Designing an antibody Fv against a Parvarchaeum OB-fold protein

The target is a Parvarchaeum nucleic acid binding OB-fold protein of the tRNA/helicase type, or possibly one domain of it.

Target sequence: MENQIIEDTSITEIKEDNSRIRIVGKVISFDDKTGIFELEDGDSRITCMSNLVSLSIKPLDLVLVTGRAISADSAFEIRADSVQSININDYTNYNKYLKIRRELTSNGS

Starting antibody: VH: QVQLKESGPGLVAPSQSLSITCTVSGFSLTRRSIHWVRQPPGKGLEWLGIIFRAGQASYDSALMSRLSISKDNSKSQVFLKMNSLQSTDTAMYYCASSRSGSSSPMDYWGQGTLVTVSA VL: DVLMTQTPLSLPVSLGDQASISCRSSQILGNEDYNKLLEWYLQKPGQSPKLLIYKLSKRASGVPDRFSGSGSGTDFTLKISGVEAEDLGVYYCFQSLYFPHTFGGGTQLEIK

Modelled complex:
Amino acid sequence: MENQIIEDTSITEIKEDNSRIRIVGKVISFDDKTGIFELEDGDSRITCMSNLVSLSIKPLDLVLVTGRAISADSAFEIRADSVQSININDYTNYNKYLKIRRELTSNGS
Amino acid sequence: QVQLKESGPGLVAPSQSLSITCTVSGFSLTRRSIHWVRQPPGKGLEWLGIIFRAGQASYDSALMSRLSISKDNSKSQVFLKMNSLQSTDTAMYYCASSRSGSSSPMDYWGQGTLVTVSA
Amino acid sequence: DVLMTQTPLSLPVSLGDQASISCRSSQILGNEDYNKLLEWYLQKPGQSPKLLIYKLSKRASGVPDRFSGSGSGTDFTLKISGVEAEDLGVYYCFQSLYFPHTFGGGTQLEIK
């Protein structure tokens, strides 16, 4: 699995264990001692775990997370390898992009 | 049926260590996170920490130097350990589960186990 | 750490009255249309706490309609319309937006 494509996705659309994903959301409950936080987007939440030494985020920050989706009993968690603060315009535009892409691919027949 | 049950030592001497076991049934520890909460007699609830489904733990900042939370998924057991006990650690200790991470509500609670720290 | 301040500490009521319990946070809990991470727990005498309200205003399974949660910013309220004897106990607010998570000090609901 040396050369996986990073998939832009949302919390509810993560499908494959150990896939490389990129996702946006709002930071909740950041524990700066362990690097564990939760990411919220809409009504959905997902746990992110990060080993990043200089992670400087706080609750309610909007972030772009890149990492691996890890499956545990039909639920996913993210092993984050990048967490980037973003502004509301970037967050909104990313979600608009996902909505458009979703509409273009939702008709499988 | 979801159930959680705490089992602890009852009485412990000051400066010693506390160990409490939370045994769960009706769900897998790979599907739910487990919180620890304590309540000194006649006082309010105090959140102590959580162990996540993946086995990482987070702790209240004031207690983290003395607390350890671990689990054994195959035995359906979660362990709370606390060192350097003082009389102010006398409390009812609860375990509680949530569906996902630490921000999900604690929808199931154990009965609690009283730990008394006394000379 | 986020301080959660509850008032009153003790609330004596007559059966059938409306009760109102206040919870104030030292920091803003949520700021948009998304769910707030403010919860209420009820601990009846001799029992473990039980989830009453989550996401600010959603009732947990089996919780009667007479319970309602509301609020914004730093000020939150639990209202009980038509208090019944089974509602007696201590009510705790709880926040999980900021780490570490914190309870309010509790409000004891009791019959006059």
């Amino acid at each position: 699995m040396e050369n996986q494509i990073i998939e832009d996705t949302s919390i509810t659309e993560i499908k494959e264990d150990n896939s490389r994903i990129r996702i946006v959301g709002k930071v909740i409950s950041f524990d700066d001692k362990t690097g564990i936080f939760e990411l919220e987007d809409g009504d959905s939440r997902i746990t992110c775990m990060s080993n990043l030494v200089s992670l400087s985020i706080k609750p309610l920050d909007l972030v772009l997370v890149t990492g691996r989706a890890i499956s545990a009993d039909s639920a996913f968690e993210i092993r984050a390898d990048s967490v980037q603060s973003i502004n509301i315009n970037d967050y909104t535009n990313y979600n608009k992009y996902l909505k458009i892409r979703r509409e273009l691919t939702s008709n499988g027949s | 049926q979801v159930q959680l049950k705490e089992s602890g030592p009852g009485l412990v001497a000051p400066s010693q260590s506390l160990s409490i076991t939370c045994t769960v049934s009706g769900f897998s520890l790979t599907r739910r996170s487990i919180h620890w909460v304590r309540q000194p007699p006649g006082k309010g609830l105090e959140w102590l920490g959580i162990i996540f489904r993946a086995g990482q733990a987070s702790y209240d900042s004031a207690l983290m130097s003395r607390l350890s939370i671990s689990k054994d998924n195959s035995k359906s057991q979660v362990f709370l350990k606390m060192n350097s006990l003082q009389s102010t650690d006398t409390a009812m200790y609860y375990c509680a589960s949530s569906r996902s991470g630490s921000s999900s509500p604690m929808d199931y609670w154990g009965q609690g186990t009283l730990v008394t720290v006394s000379a | 750490d986020v301080l959660m301040t509850q008032t009153p500490l003790s609330l004596p009521v007559s059966l059938g009255d409306q009760a109102s319990i206040s919870c104030r946070s030292s920091q803003i809990l949520g700021n948009e249309d998304y769910n707030k991470l403010l919860e209420w727990y009820l601990q009846k005498p001799g029992q473990s706490p039980k989830l009453l309200i989550y996401k600010l205003s959603k009732r947990a399974s089996g919780v009667p309609d007479r319970f309602s949660g509301s609020g914004s910013g730093t000020d939150f309220t639990l209202k009980i319309s038509g208090v019944e004897a089974e509602d007696l106990g201590v009510y705790y607010c709880f926040q999980s937006l900021y780490f570490p998570h914190t309870f309010g000090g509790g409000t004891q609901l009791e019959i006059k």

The site spans several strands and their loops, mixing hydrophobic Ile28, Ile36, Met49 and Leu60 with acidic Asp31, Glu38, Asp73 and Glu77 and basic Lys26 and Arg45. Antibody residues are marked VH or VL, all others are the target's, and numbering is sequential along each chain. Every structure and outcome here is a computational prediction, untested by experiment. Each mutant is built from and compared with the incumbent, the best design so far.

Problem 1. What does VH p.Gly101Ser, in CDR-H3, do to the starting design?

Solution. Predicted binding is weaker. Glycine hydrogen-bonds to Glu38 through its backbone, and serine also bonds to that residue and packs against it. However, VH Phe52 loses Thr47 and Met49, suggesting that the added side chain disturbs packing nearby. Glycine stays.

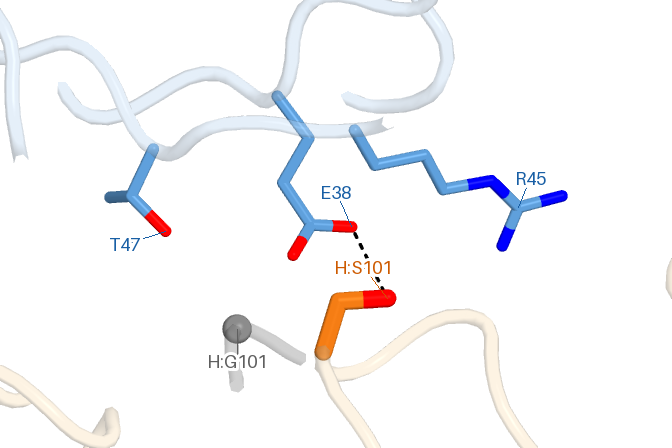
VH p.Gly101Ser beside Glu38, Arg45 and Thr47, with the old side chain gray, the new one orange and target residues blue. Throughout, dashed lines are the polar contacts of just the one model drawn; the text follows the consensus of the predictions, so the two can differ.

Problem 2. How does VL p.Tyr34Ser, in CDR-L1, fare?

Solution. It scores above the starting design and becomes the incumbent. Both the large ring and the small serine rest against Lys26, so the contacts leave the gain unexplained.

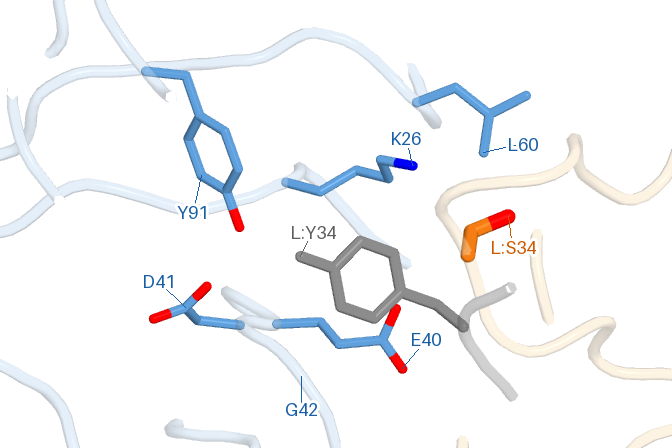
VL p.Tyr34Ser near Lys26, Glu40 and Leu60.

Problem 3. What follows from VL p.Phe99Leu, in CDR-L3?

Solution. The substitution is predicted to destabilize the complex and is dropped. Phenylalanine lies against Phe30 and Asp31, whereas leucine meets Ser29 and Asp31. VL His101 also loses its hydrogen bond to Ser29. The broad aromatic ring probably covers this loop better than a branched side chain.

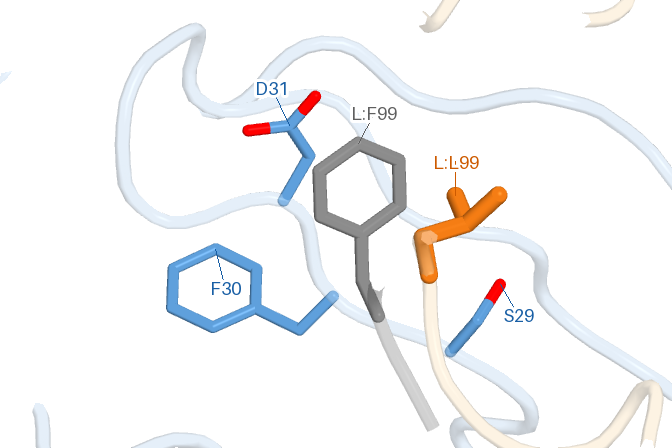
VL p.Phe99Leu beside Ser29, Phe30 and Asp31.

Problem 4. What happens with VH p.Ser104Gly + VL p.Gly30Glu + VL p.Leu97Ile, in CDR-H3, CDR-L1 and CDR-L3?

Solution. The mutant scores far below the incumbent, and its placement on the target is unreliable. VH Ser104 only grazes Arg45, as VL Gly30 does Leu60. VL Leu97 does more, packing on Ile28, Pro59 and Leu60 and pairing backbones with Ser29. Isoleucine's branch near the backbone might upset that fit, but no substitution can be singled out, and none is kept.

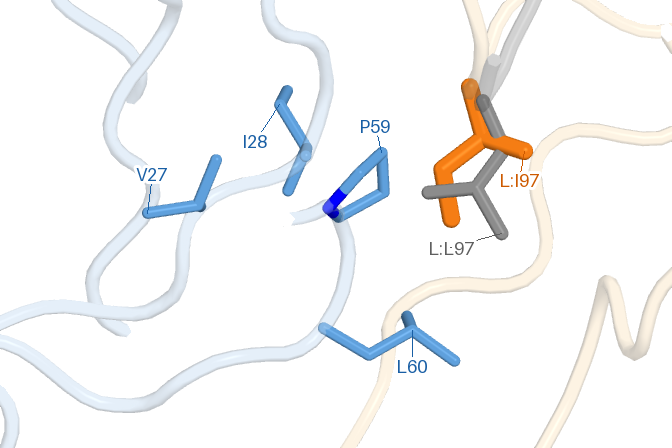
VL p.Leu97Ile near Ile28, Pro59 and Leu60.

Problem 5. How does VH p.Ser58Tyr + VH p.Ser103Glu + VL p.Asn31Gln, in CDR-H2, CDR-H3 and CDR-L1, compare?

Solution. Predicted binding is far weaker, with no dependable model of the complex. The original residues all make hydrogen bonds: VH Ser58 to Asp31, VH Ser103 to Glu38 and Arg45, and VL Asn31 to Lys26. Larger replacements could spoil any of these, and the glutamate might repel Glu38. The whole set is discarded.

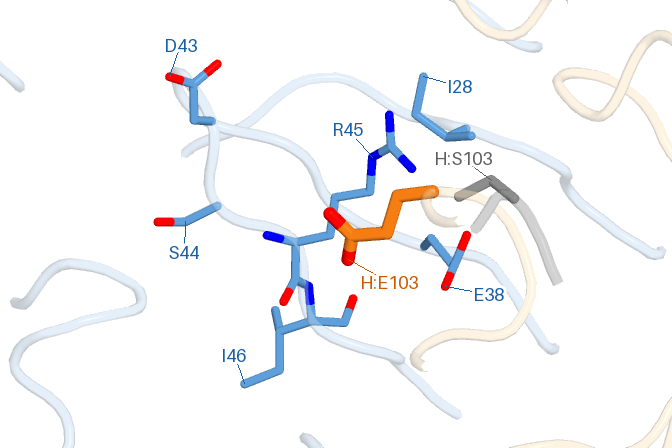
VH p.Ser103Glu, laid onto the incumbent's pose, near Glu38, Asp43 and Arg45.

Problem 6. What is the effect of VH p.Gln56Leu, in CDR-H2?

Solution. It scores below the incumbent, which stands. Glutamine rests on Met49, while leucine spreads across Ile36, Thr47, Met49 and Glu77. But the antibody shifts, and Asp73 loses its salt bridge with VH Arg31 and its hydrogen bond with VH Thr30. Those losses may outweigh the wider hydrophobic contact.

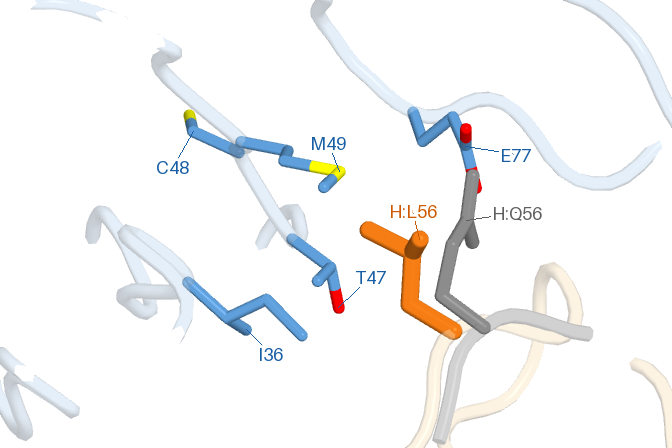
VH p.Gln56Leu near Ile36, Thr47, Met49 and Glu77, with the old antibody laid onto the new pose.

Problem 7. What does VH p.Ser58Tyr do alone?

Solution. It is predicted to destabilize the complex severely and is rejected. Serine's short hydroxyl reaches Asp31, and a tyrosine ring may simply not fit, though the mutant's position is too uncertain to tell. This substitution could account for the result of Problem 5, without clearing its companions.

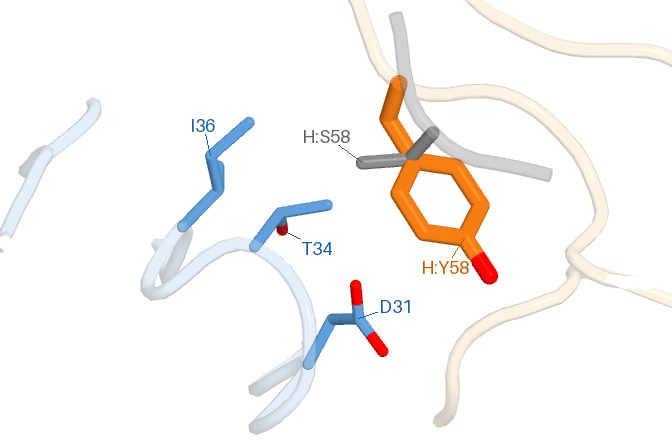
VH p.Ser58Tyr beside Asp31, Thr34 and Ile36.

Problem 8. Where does VL p.Leu37Asp, in CDR-L1, rank?

Solution. Predicted binding is stronger, and this mutant takes over as incumbent. Leucine's packing on Ile28 gives way to a salt bridge between aspartate and Arg45. An unfavorable approach of VL Lys55 to Arg45 also disappears. Charge pairing seems worth more here than hydrophobic contact, even though VH Ser103 loses a backbone hydrogen bond to Arg45.

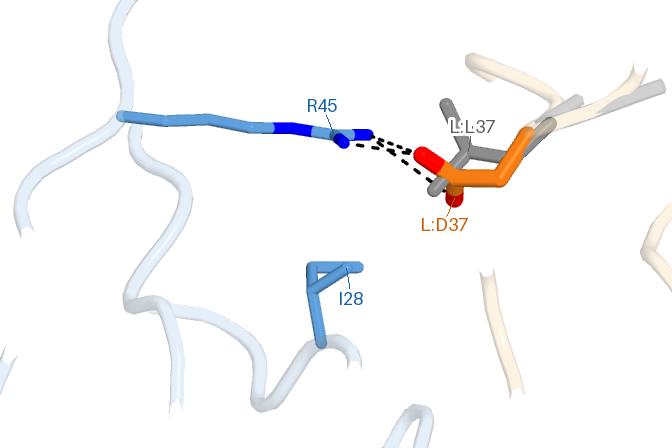
VL p.Leu37Asp beside Ile28 and Arg45.

Problem 9. What comes of VH p.Ser102Asn, in CDR-H3?

Solution. The mutant falls far below the incumbent. Serine hydrogen-bonds to Ser29, whereas asparagine only leans against Glu38. Both are polar, so the amide's greater size or different geometry is the likely trouble. Serine stays.

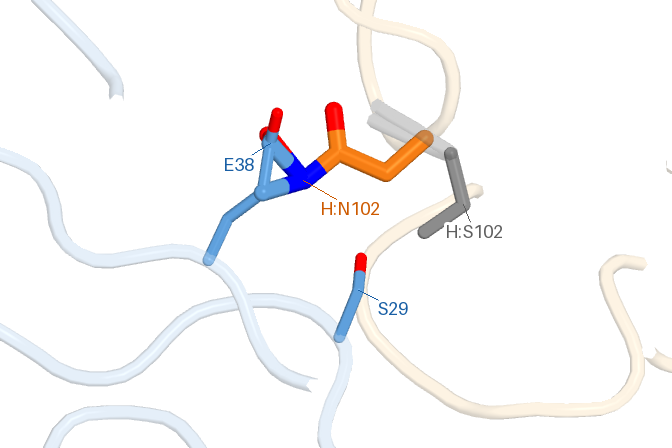
VH p.Ser102Asn near Ser29 and Glu38.

Problem 10. How does VH p.Ala57Thr, in CDR-H2, perform?

Solution. Predicted binding is much weaker, so alanine remains. Alanine just brushes Thr34, and threonine brushes Thr34 and Asp31. Elsewhere, hydrogen bonds from VH Arg53 to the Ala72 backbone and from VL His101 to Ser29 vanish while other contacts form. The branched residue may disturb its loop, but the contacts hardly explain so large a drop.

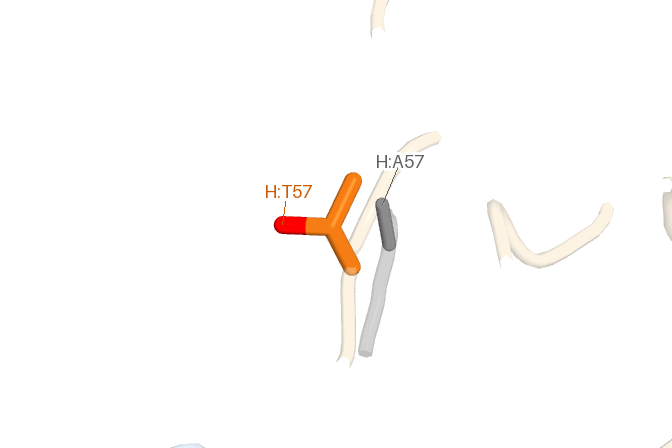
VH p.Ala57Thr, with no target residue close enough to be drawn.

Problem 11. What does VH p.Gln56Leu do now that VL Asp37 is present?

Solution. It scores far below the incumbent and is set aside. Leucine extends the Met49 contact to Thr47 and Glu77, and the antibody again moves. VH Thr30 loses its hydrogen bond to Asp73, VH Arg31 its packing there, and VH Phe52 its contact with Ile36. As before, local gains seem to come at the neighbors' expense.

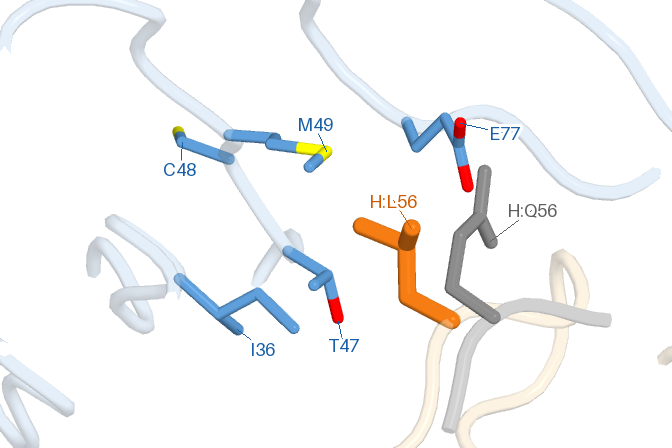
VH p.Gln56Leu near Thr47, Met49 and Glu77, with the old antibody laid onto the new pose.

Problem 12. What results from VH p.Ser103Lys, in CDR-H3?

Solution. A large destabilization is predicted, with no trustworthy placement of the antibody, and serine is retained. Its hydroxyl bonds to both Glu38 and Arg45. Lysine might complement the former but repel the latter. Together with the less conclusive glutamate mutant, this suggests a niche for a small, neutral hydrogen-bonding residue.

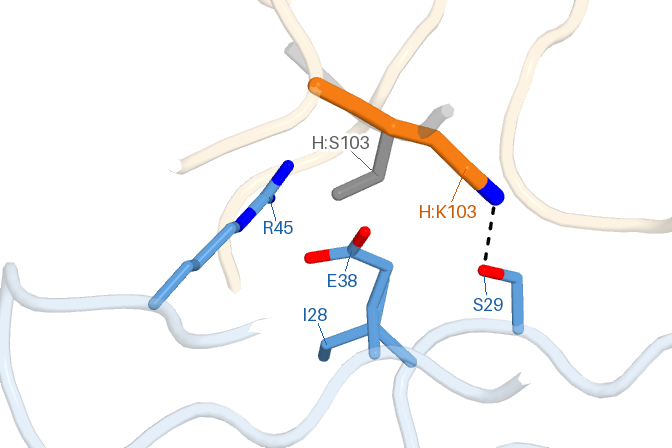
VH p.Ser103Lys near Ser29, Glu38 and Arg45.

Problem 13. How does VH p.Arg31Ser + VH p.Gln56Leu + VL p.Ser34Tyr, in CDR-H1, CDR-H2 and CDR-L1, fare?

Solution. The combination is predicted to stabilize the complex and becomes the incumbent. The antibody shifts, and VH Ser31 makes no lasting contact where arginine held Asp73. VH Leu56 covers Ile36, Thr47, Met49 and Glu77, where glutamine met only Met49. VL Ser34 scarcely reached Lys26, but the restored tyrosine packs on Lys26, Ile28, Glu40 and Leu60 and hydrogen-bonds to Arg45. Leucine alone scored lower, and tyrosine earlier lost to serine, so these residues may depend on one another in the new orientation. None can take individual credit.

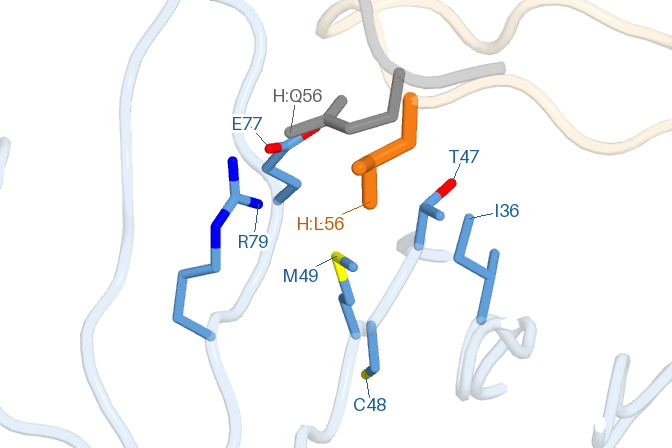
VH p.Gln56Leu near Ile36, Thr47, Met49 and Glu77, with the old antibody laid onto the new pose.

Problem 14. What is the effect of VL p.Asp37Phe, in CDR-L1?

Solution. Predicted binding is weaker, and aspartate stays. Phenylalanine gains packing on Ile28 and Leu60 but gives up the Arg45 salt bridge, while VH Ser102 moves from Glu40 and Asp43 to Ser29 and Glu38. Aspartate has now outscored both leucine and phenylalanine, supporting a preference for negative charge here.

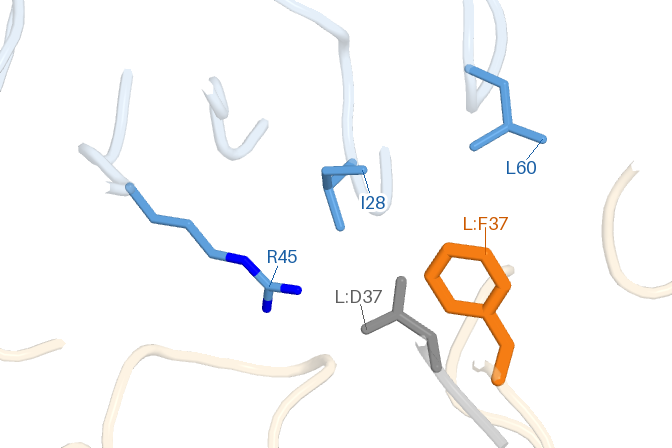
VL p.Asp37Phe beside Ile28, Arg45 and Leu60.

Problem 15. What does VL p.Asn31Gly, in CDR-L1, do?

Solution. It scores far below the incumbent and is not kept. Either residue only skims Leu60, yet hydrogen bonds from VL Tyr34 to Arg45 and from VL His101 to Ser29 are lost. Glycine's flexibility may loosen a loop that positions other side chains.

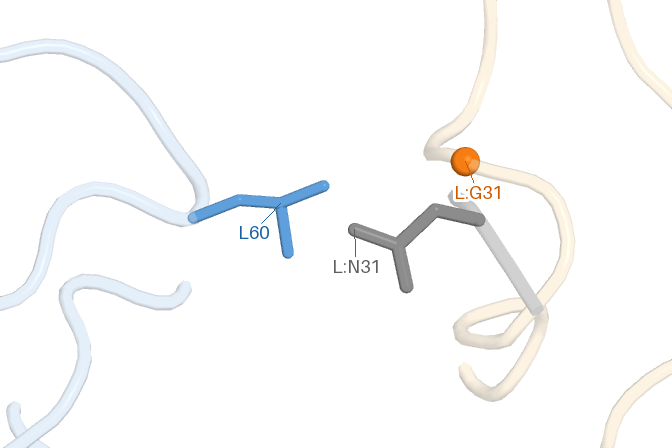
VL p.Asn31Gly near Leu60.

The best design overall is the mutant from Problem 13, with a confidently modelled interface and far stronger predicted binding than the start. Its net changes are VH p.Arg31Ser + VH p.Gln56Leu + VL p.Leu37Asp, since VL position 34 returns to tyrosine.

Final antibody: VH: QVQLKESGPGLVAPSQSLSITCTVSGFSLTSRSIHWVRQPPGKGLEWLGIIFRAGLASYDSALMSRLSISKDNSKSQVFLKMNSLQSTDTAMYYCASSRSGSSSPMDYWGQGTLVTVSA VL: DVLMTQTPLSLPVSLGDQASISCRSSQILGNEDYNKDLEWYLQKPGQSPKLLIYKLSKRASGVPDRFSGSGSGTDFTLKISGVEAEDLGVYYCFQSLYFPHTFGGGTQLEIK

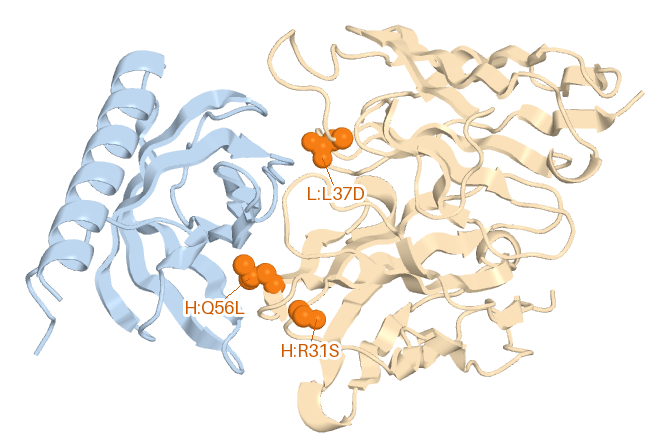
The whole final complex, with the target pale blue, the antibody pale orange and side chains that differ from the start as orange spheres.

The predictions favor an acidic residue at VL 37 facing Arg45, and an aromatic ring at VL 99 against Phe30. Around that ring, VL Leu97 and VL His101 hydrogen-bond to Ser29, while VL Leu97 and VL Tyr98 cover Pro59. On the heavy chain, VH Phe52, VH Ala54 and VH Leu56 offer a nonpolar surface to the strands bearing Thr47, Met49 and Glu77. Leucine at VH 56 is favored only in company with VH Ser31 and VL Tyr34, the latter spanning Lys26, Ile28 and Leu60.

Elsewhere the models prefer small residues: serine at VH 58 for Asp31, glycine at VH 101, and serines at VH 102 and VH 103 near the target's acidic patch. They argue against enlarging these or VH Ala57, placing a long charged side chain at VH 103, making VL 37 hydrophobic, or replacing VL Asn31 with glycine. Added local contact is favored only when the rest of the interface can accommodate it.